Side-chain swaps in a minibinder against a DUF493 domain

Target, a DUF493 domain-containing protein from Ignavibacteriota: MIIGEGNKKPNIEYPCKWTFKVIGNDLEKMIAAMEEVSTGFDYEITSSNISKKGNYFSMNLIVLLNSDTERISIYNLLSERPCIKYIL

Starting binder, 91 residues: GDEDVIELFQEFRDAFTEELIEKLDEADDDDDDDDDLEKKFKEAAPEVVKEKLSPEEMIRLIEFMQSNPDEENFQIFADIIKYVLEKMLSG

The predicted pose of the binder on its target:
Amino acid sequence: MIIGEGNKKPNIEYPCKWTFKVIGNDLEKMIAAMEEVSTGFDYEITSSNISKKGNYFSMNLIVLLNSDTERISIYNLLSERPCIKYIL
Amino acid sequence: GDEDVIELFQEFRDAFTEELIEKLDEADDDDDDDDDLEKKFKEAAPEVVKEKLSPEEMIRLIEFMQSNPDEENFQIFADIIKYVLEKMLSG
């Protein structure tokens, strides 16, 4: 519900499939971390890019989310993993 | 609508990610300063912003990112996009 001064700000509407872009330096550990964090969710993991020297990988973690709380929880849990450098 | 700005965010993020992983490669082996993540965002983001976004799209993304204050990376991106937009308007 939008209440107030007639302003409407863009927000993420739920339920939705949200894509996390996960960047790190160890592909196998990154996939394992994404699977562990996403346990109990409807999710899909797809590959994206490898850096020119091969030191960094980007992956997509696509998760069916029901709330901002779930999105932020997954973000925080992923950020705790040493192999994951960025989550976008 | 909201779905349009999310698509715009995703397109920007994809382009930014490509630039970011190359910047990480360049820094990681020689002059590794890996404890300054905001610096790497600031190095990678401005060219992507200029190439991919119109001023209208920049404004829409800033509003979207600021409406999600718990997303730390969003606030960094919003600041960078605002900086680029201000530079474009000021000449």
């Amino acid at each position: 519900m939008i209440i107030g001064e007639g302003n409407k700000k863009p927000n993420i509407e739920y339920p939705c499939k949200w894509t996390f872009k996960v960047i790190g330096n160890d592909l196998e550990k990154m996939i394992a971390a994404m699977e562990e964090v996403s346990t109990g969710f409807d999710y899909e993991i797809t590959s994206s890019n490898i850096s020119k020297k091969g030191n960094y990988f980007s992956m997509n973690l696509i998760v069916l989310l029901n709330s901002d709380t779930e999105r932020i929880s997954i973000y925080n849990l992923l950020s705790e993993r040493p192999c994951i450098k960025y989550i976008l | 609508g909201d779905e349009d700005v999310i698509e715009l965010f995703q397109e920007f993020r994809d382009a930014f990610t490509e630039e970011l992983i190359e910047k990480l490669d360049e820094a990681d082996d020689d002059d590794d300063d890996d404890d300054d993540l905001e610096k790497k965002f600031k190095e990678a983001a401005p060219e992507v912003v200029k190439e991919k976004l119109s001023p209208e799209e920049m404004i829409r993304l800033i509003e979207f990112m600021q409406s999600n204050p718990d997303e730390e990376n969003f606030q960094i991106f919003a600041d960078i996009i605002k900086y680029v937009l201000e530079k474009m308007l000021s000449g």

The site covered the target's strands around Trp18, Lys21, Ile23, Tyr86 and Leu88, loops around Pro10 and Ser51 to Tyr56, and a helix carrying Arg71 and Tyr75. The binder had four helices, with the first running along the strands. Every structure and effect described here came from a computed prediction, and none was measured. Each mutant was compared with the parent sequence, meaning the best design up to that point.

1. Thr17Ser + Leu20Glu lowered predicted affinity. In helix 1, Thr17 had packed against target Lys21 and Ile23, whereas serine, a methyl group shorter, reached only Lys21. Glu20 still met target Tyr86, but put a charge where leucine had offered a nonpolar surface. Either change could have been costly.

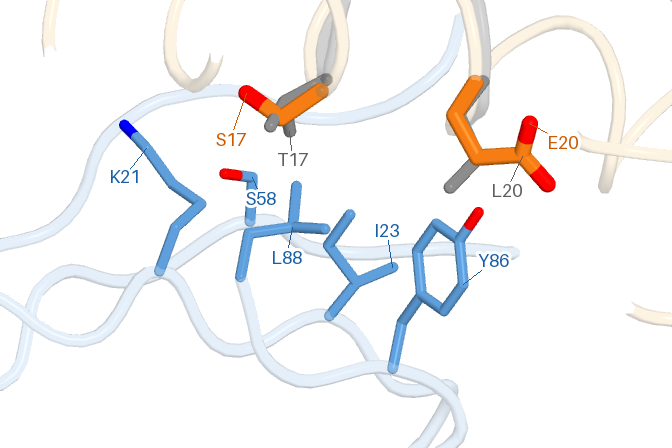
Thr17Ser + Leu20Glu near target Lys21, Ile23 and Tyr86, with old side chains gray, new ones orange and target residues blue. The close-ups each come from a single predicted structure, whose polar contacts are dashed; the discussion ignores those that don't recur across predictions.

2. Ile6Met + Glu22Thr + Asp25Met made a poorer predicted binder. Met6 kept the contacts with target Ile12 and Trp18, but Thr22 let go of target Ser51 and Lys52. Asp25 had hydrogen bonded to target Ser51, Asn55 and the backbone of Lys52 and Lys53; methionine merely rested against Ser51. The pose shifted, plausibly because that polar anchor was gone.

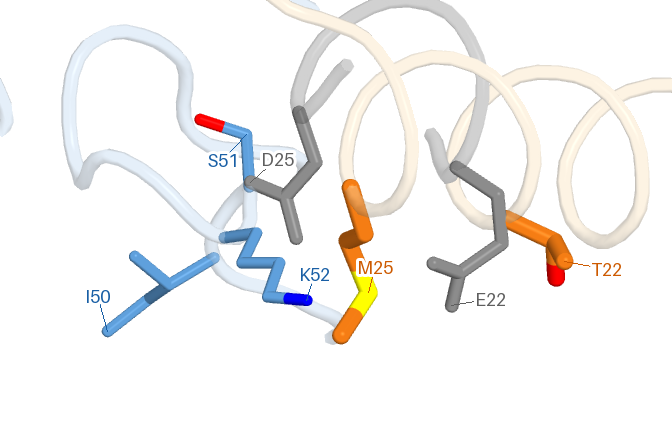
Asp25Met + Glu22Thr near target Ile50, Ser51 and Lys52, with the old binder laid onto the new pose.

3. Glu63Asn left predicted affinity about the same, so the parent sequence stayed. Both side chains only grazed target Pro10 from helix 3, suggesting that this charge contributed little.

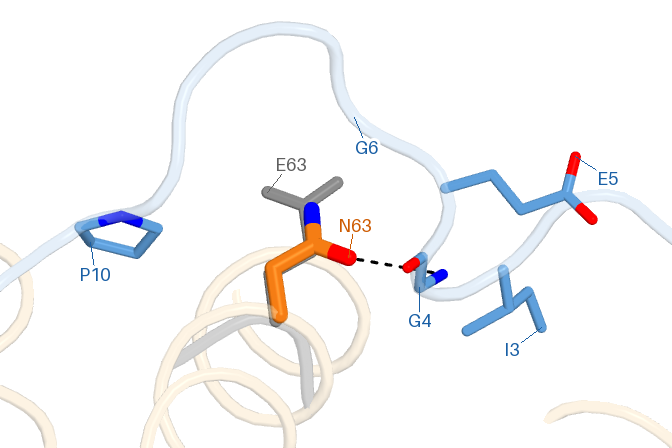
Glu63Asn near target Pro10 and residues Ile3 to Gly6.

4. With Asp14Glu + Leu20Glu + Ile21Leu, the modelled interface deteriorated sharply. Asp14 had formed a salt bridge with target Lys21, Leu20 had met target Tyr86, and Ile21 had sat among target Ile23, Asn49, Ile50, Ser51 and Tyr56. The mutant could not be placed reliably, so no new contacts could be read. Leu20Glu was shared with mutant 1, making it a suspect, though it was never tested alone.

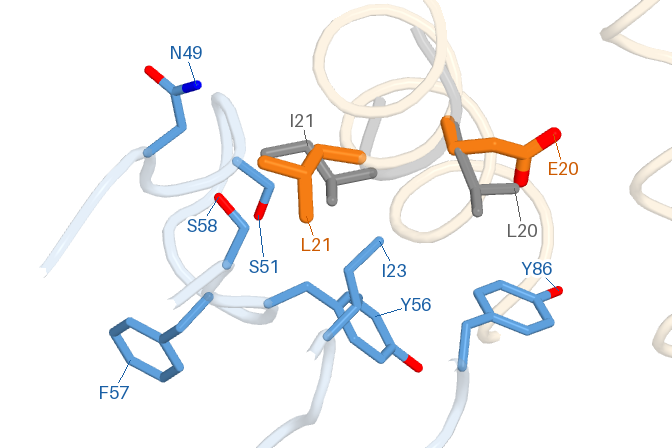
Ile21Leu + Leu20Glu with target Ile23, Asn49, Ser51, Tyr56 and Tyr86.

5. Asp14Ile + Phe16Leu + Phe41Trp gave lower predicted affinity. Ile14 lay against target Lys21 but could not pair with its charge, and the smaller Leu16 scarcely reached target Leu88. Trp41, in helix 2, covered the same target Tyr86 and Leu88 as phenylalanine, so its bulk apparently did not make up for those losses.

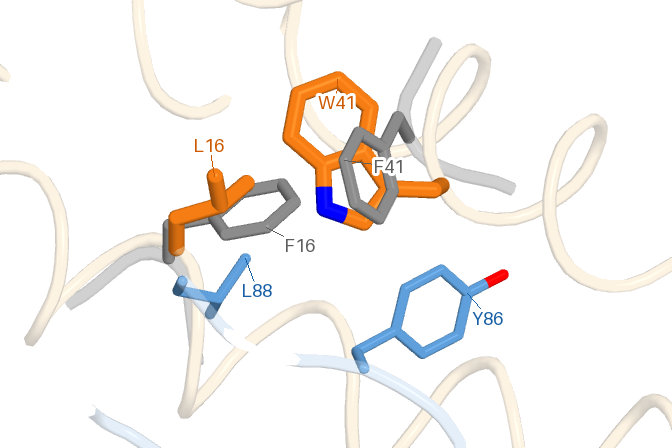
Phe41Trp + Phe16Leu beside target Tyr86 and Leu88.

6. The modelled interface deteriorated with Asp25Tyr + Phe64Leu + Asn68Gln. Tyr25 replaced aspartate's hydrogen bonds with simple packing on target Lys52, and Leu64 kept target Pro10 but lost Ile12. Gln68 preserved the hydrogen bond to target Arg71. As in mutant 2, the pose moved when Asp25 was replaced, hinting that its small carboxylate helped position helix 1.

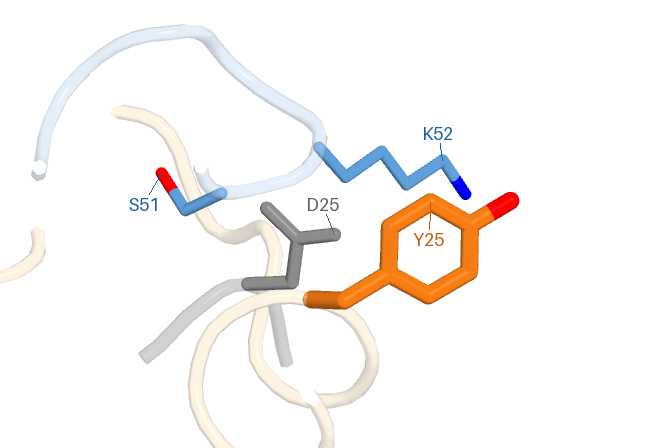
Asp25Tyr by target Ser51 and Lys52, with the old binder superimposed on the new pose.

7. Arg13Asn + Leu20Ala + Ile21Val was a poorer predicted binder. All were shortenings along helix 1. Asn13 lost arginine's hydrogen bonds to the backbone of target Thr19 and Leu88, Ala20 no longer reached target Tyr86, and Val21 gave up target Asn49 and Ile50. This face of the helix seemed to need longer side chains to meet the strands.

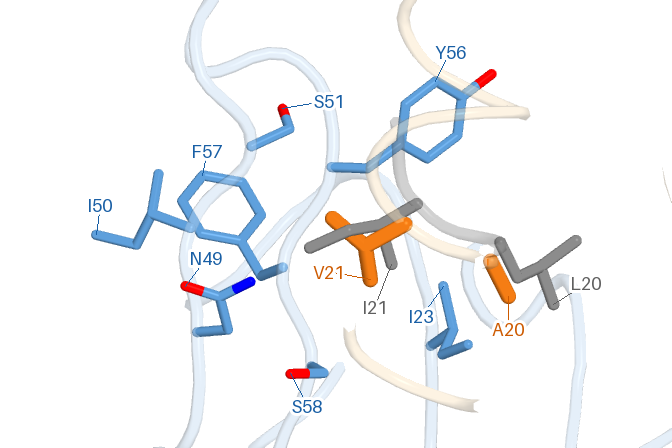
Ile21Val + Leu20Ala facing target Ile23, Asn49, Ile50, Ser51 and Tyr56.

8. Asp2Tyr + Glu18Phe + Asp29Asn hardly changed predicted affinity and was not kept. Tyr2 removed a like-charge encounter with target Glu13, hydrogen bonded to its backbone and lay along target Asn11 and Ile12. However, Asn29 lost the salt bridge to target Lys53, and Phe18 found no lasting partner. Gains and losses may have cancelled, or all may have been minor.

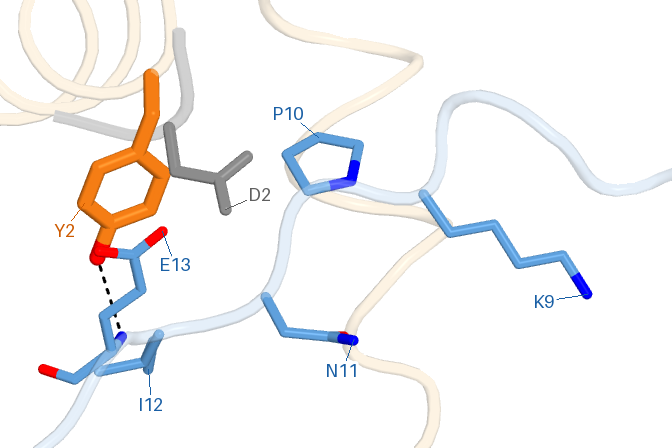
Asp2Tyr alongside target Pro10, Asn11, Ile12 and Glu13.

9. Asp32Phe + Glu71Gln + Phe77Leu improved the modelled interface and became the parent sequence. Asp32, in the acidic loop after helix 1, had made no stable contact, while phenylalanine packed against target Lys85 and Tyr86. Gln71 exchanged a salt bridge with target Arg71 for a hydrogen bond and also met target Tyr75, as binder Asp70 took over the salt bridge. Leu77 largely withdrew from target Leu88. The new aromatic packing was a plausible source of the gain, but no swap was isolated.

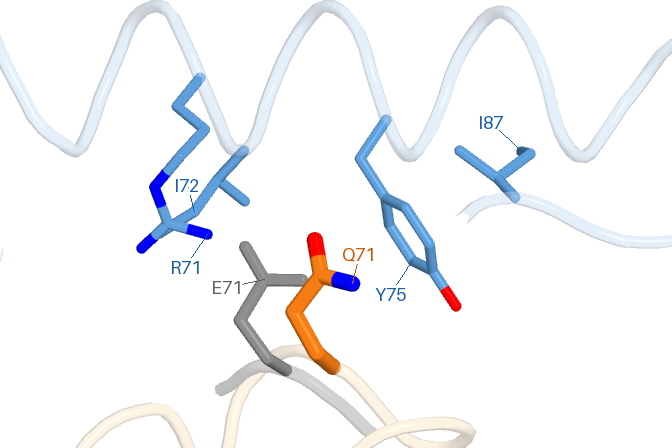
Glu71Gln among target Arg71, Ile72, Tyr75 and Ile87.

10. Gln71Thr was about as good a predicted binder, and glutamine was retained. Threonine kept the packing on target Tyr75 without the hydrogen bond to target Arg71, so that bond appeared dispensable.

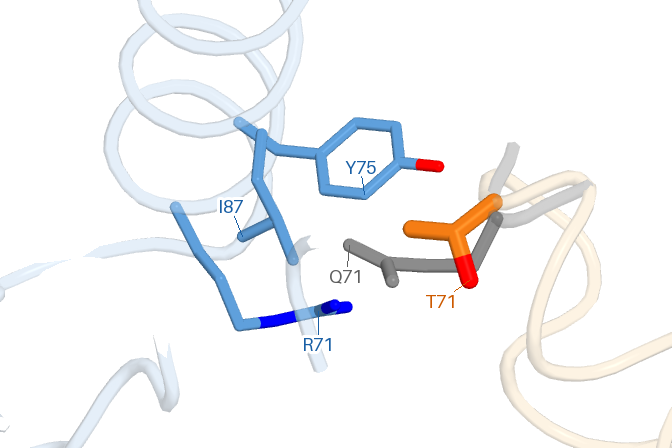
Gln71Thr near target Arg71, Tyr75 and Ile87.

11. Ile21Phe raised predicted affinity and was carried forward. In the parent sequence, isoleucine touched target Ile23, Asn49, Ile50 and Ser51. The ring kept these and extended to target Tyr56, Phe57 and Ser58. Because this was a lone swap, the gain belonged to it, probably because a broad, flat side chain covered this patch more fully than a branched aliphatic one.

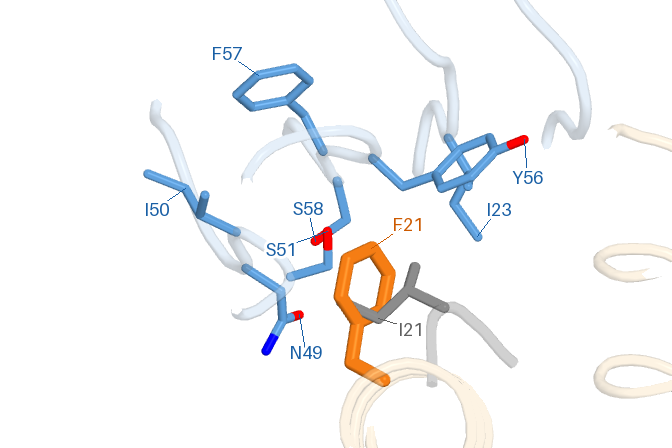
Ile21Phe against target Ile23, Asn49 to Ser51 and Tyr56 to Ser58.

12. Predicted affinity fell with Arg13Lys + Ser67Phe + Gly91Gln. Lys13 hydrogen bonded to the backbone of target Thr19 and Leu88 but lost arginine's packing on target Thr19 and Lys21. Phe67 traded serine's hydrogen bond to the target Pro10 backbone for packing on Lys9 and Pro10, and position 91 stayed clear of the target. Arginine's flat guanidinium may have fitted the strands better, though the Ser67 swap could also have been responsible.

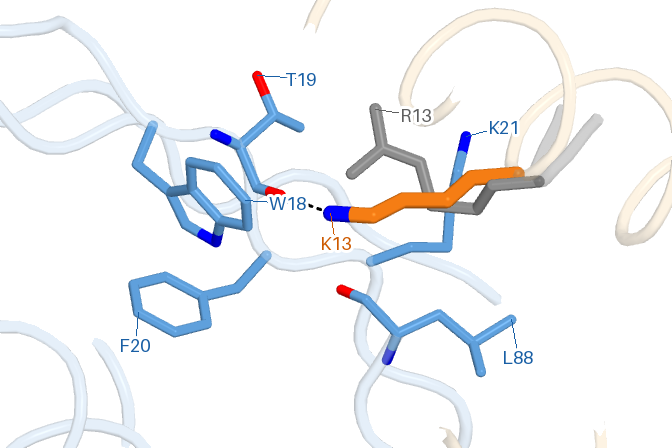
Arg13Lys near target Trp18, Thr19, Lys21 and Leu88.

13. Gln10Asn + Asp29Lys + Asn68Leu produced a better predicted binder, which became the parent sequence. Position 10 had no persistent contact in either form, and position 29 only brushed target Lys53. Asn68, in the loop after helix 3, had hydrogen bonded to target Arg71; leucine instead packed against target Pro10 and Trp18, nonpolar rings that suit it. That was the likeliest contributor, although the binder's acidic loop also gained hydrogen bonds, from the Asp30 backbone to target Asn55 and from Asp31 to target Tyr56.

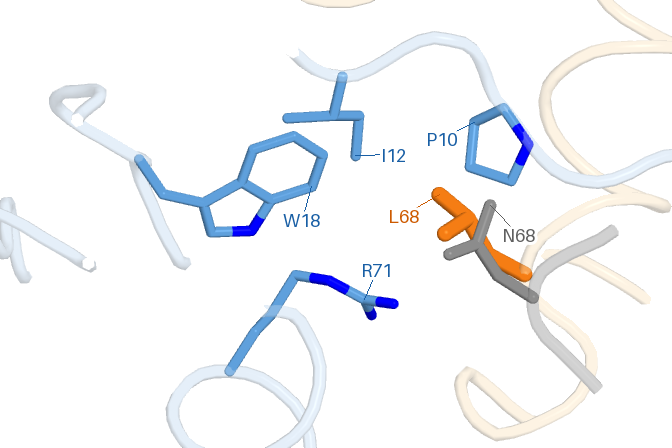
Asn68Leu with target Pro10, Ile12, Trp18 and Arg71.

14. Glu18Ser + Glu72Val + Gln75Asn caused the modelled interface to deteriorate. Locally little changed: position 18 still skimmed target Asn49, the backbone at 72 still hydrogen bonded to target Tyr75, and binder position 75 had no regular partner. Farther away, Asp31 lost its hydrogen bond to target Tyr56.

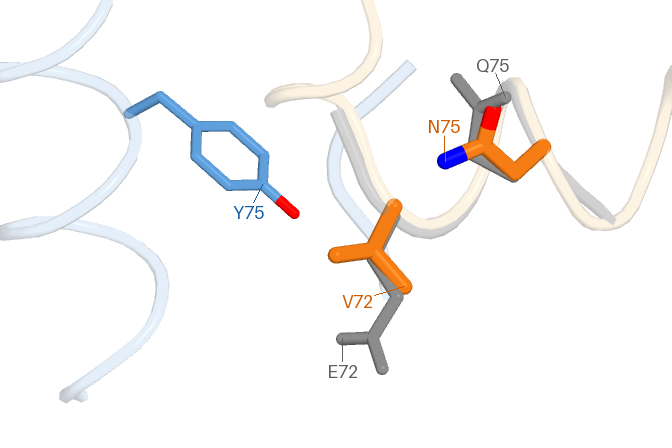
Glu72Val + Gln75Asn near target Tyr75.

15. Gln75Asn alone also lowered predicted affinity, so it could have accounted for the previous result. Neither amide engaged the target from helix 4, yet binder Asp2, Asp31 and Leu37 lost hydrogen bonds to target Asn11, Tyr56 and Tyr86, respectively. Direct contacts did not explain this; asparagine's weaker helix propensity was one possible cause.

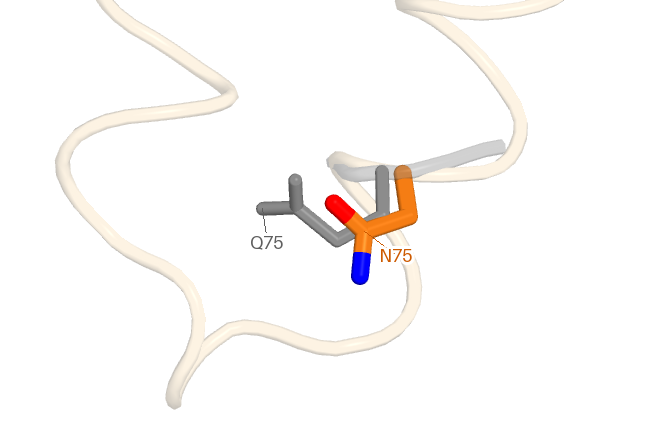
Gln75Asn, with no target residue close enough to be drawn.

16. Asp2Ser left the modelled interface essentially level and was not adopted. Aspartate had hydrogen bonded to and packed against target Asn11, which serine hardly reached. This contact at the start of helix 1 seemed to matter little.

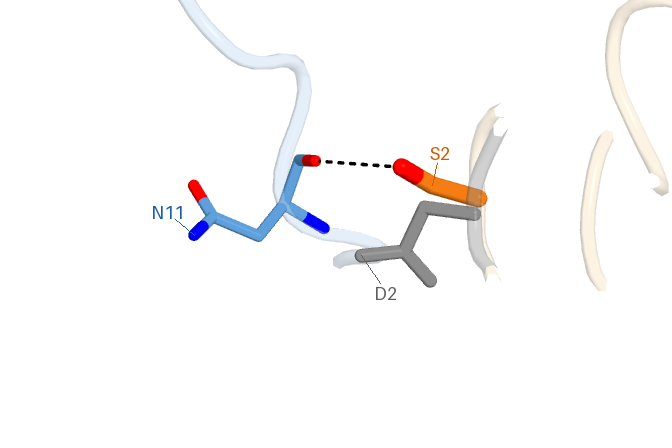
Asp2Ser beside target Asn11.

The best design was mutant 13, a far better predicted binder than the start, with a confidently modelled interface. It carried Gln10Asn + Ile21Phe + Asp29Lys + Asp32Phe + Asn68Leu + Glu71Gln + Phe77Leu.

Final binder: GDEDVIELFNEFRDAFTEELFEKLDEADKDDFDDDDLEKKFKEAAPEVVKEKLSPEEMIRLIEFMQSLPDQENFQILADIIKYVLEKMLSG

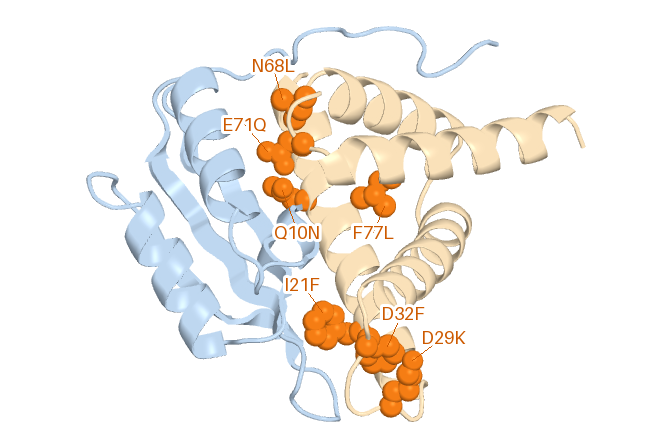
The whole final complex, with the target pale blue, the binder pale orange and side chains that differ from the start as orange spheres.

Overall, the predictions favored broad nonpolar coverage held in place by polar anchors. The clearest preference was for an aromatic ring at binder position 21, spanning the target from Ile23 to Ser58. With less certainty, since they arrived alongside other swaps, they favored Phe32, which finished against target Tyr56, and Leu68 against target Pro10 and Trp18. Binder Phe16, Leu37 and Phe41 covered the patch formed by target Tyr86 and Leu88.

Among the binder's polar residues, the predictions favored keeping Arg13 against the backbone of target Thr19 and Leu88, Asp14 opposite target Lys21, and Asp25 at the target's Lys52 loop, again on evidence from combined swaps. Binder positions 2, 63 and 71 tolerated the alternatives tried. The changes to avoid were shortening the contact face of helix 1, putting a charge at position 20, replacing Asp25 with a bulky side chain, and using asparagine at position 75, even though it lay away from the target.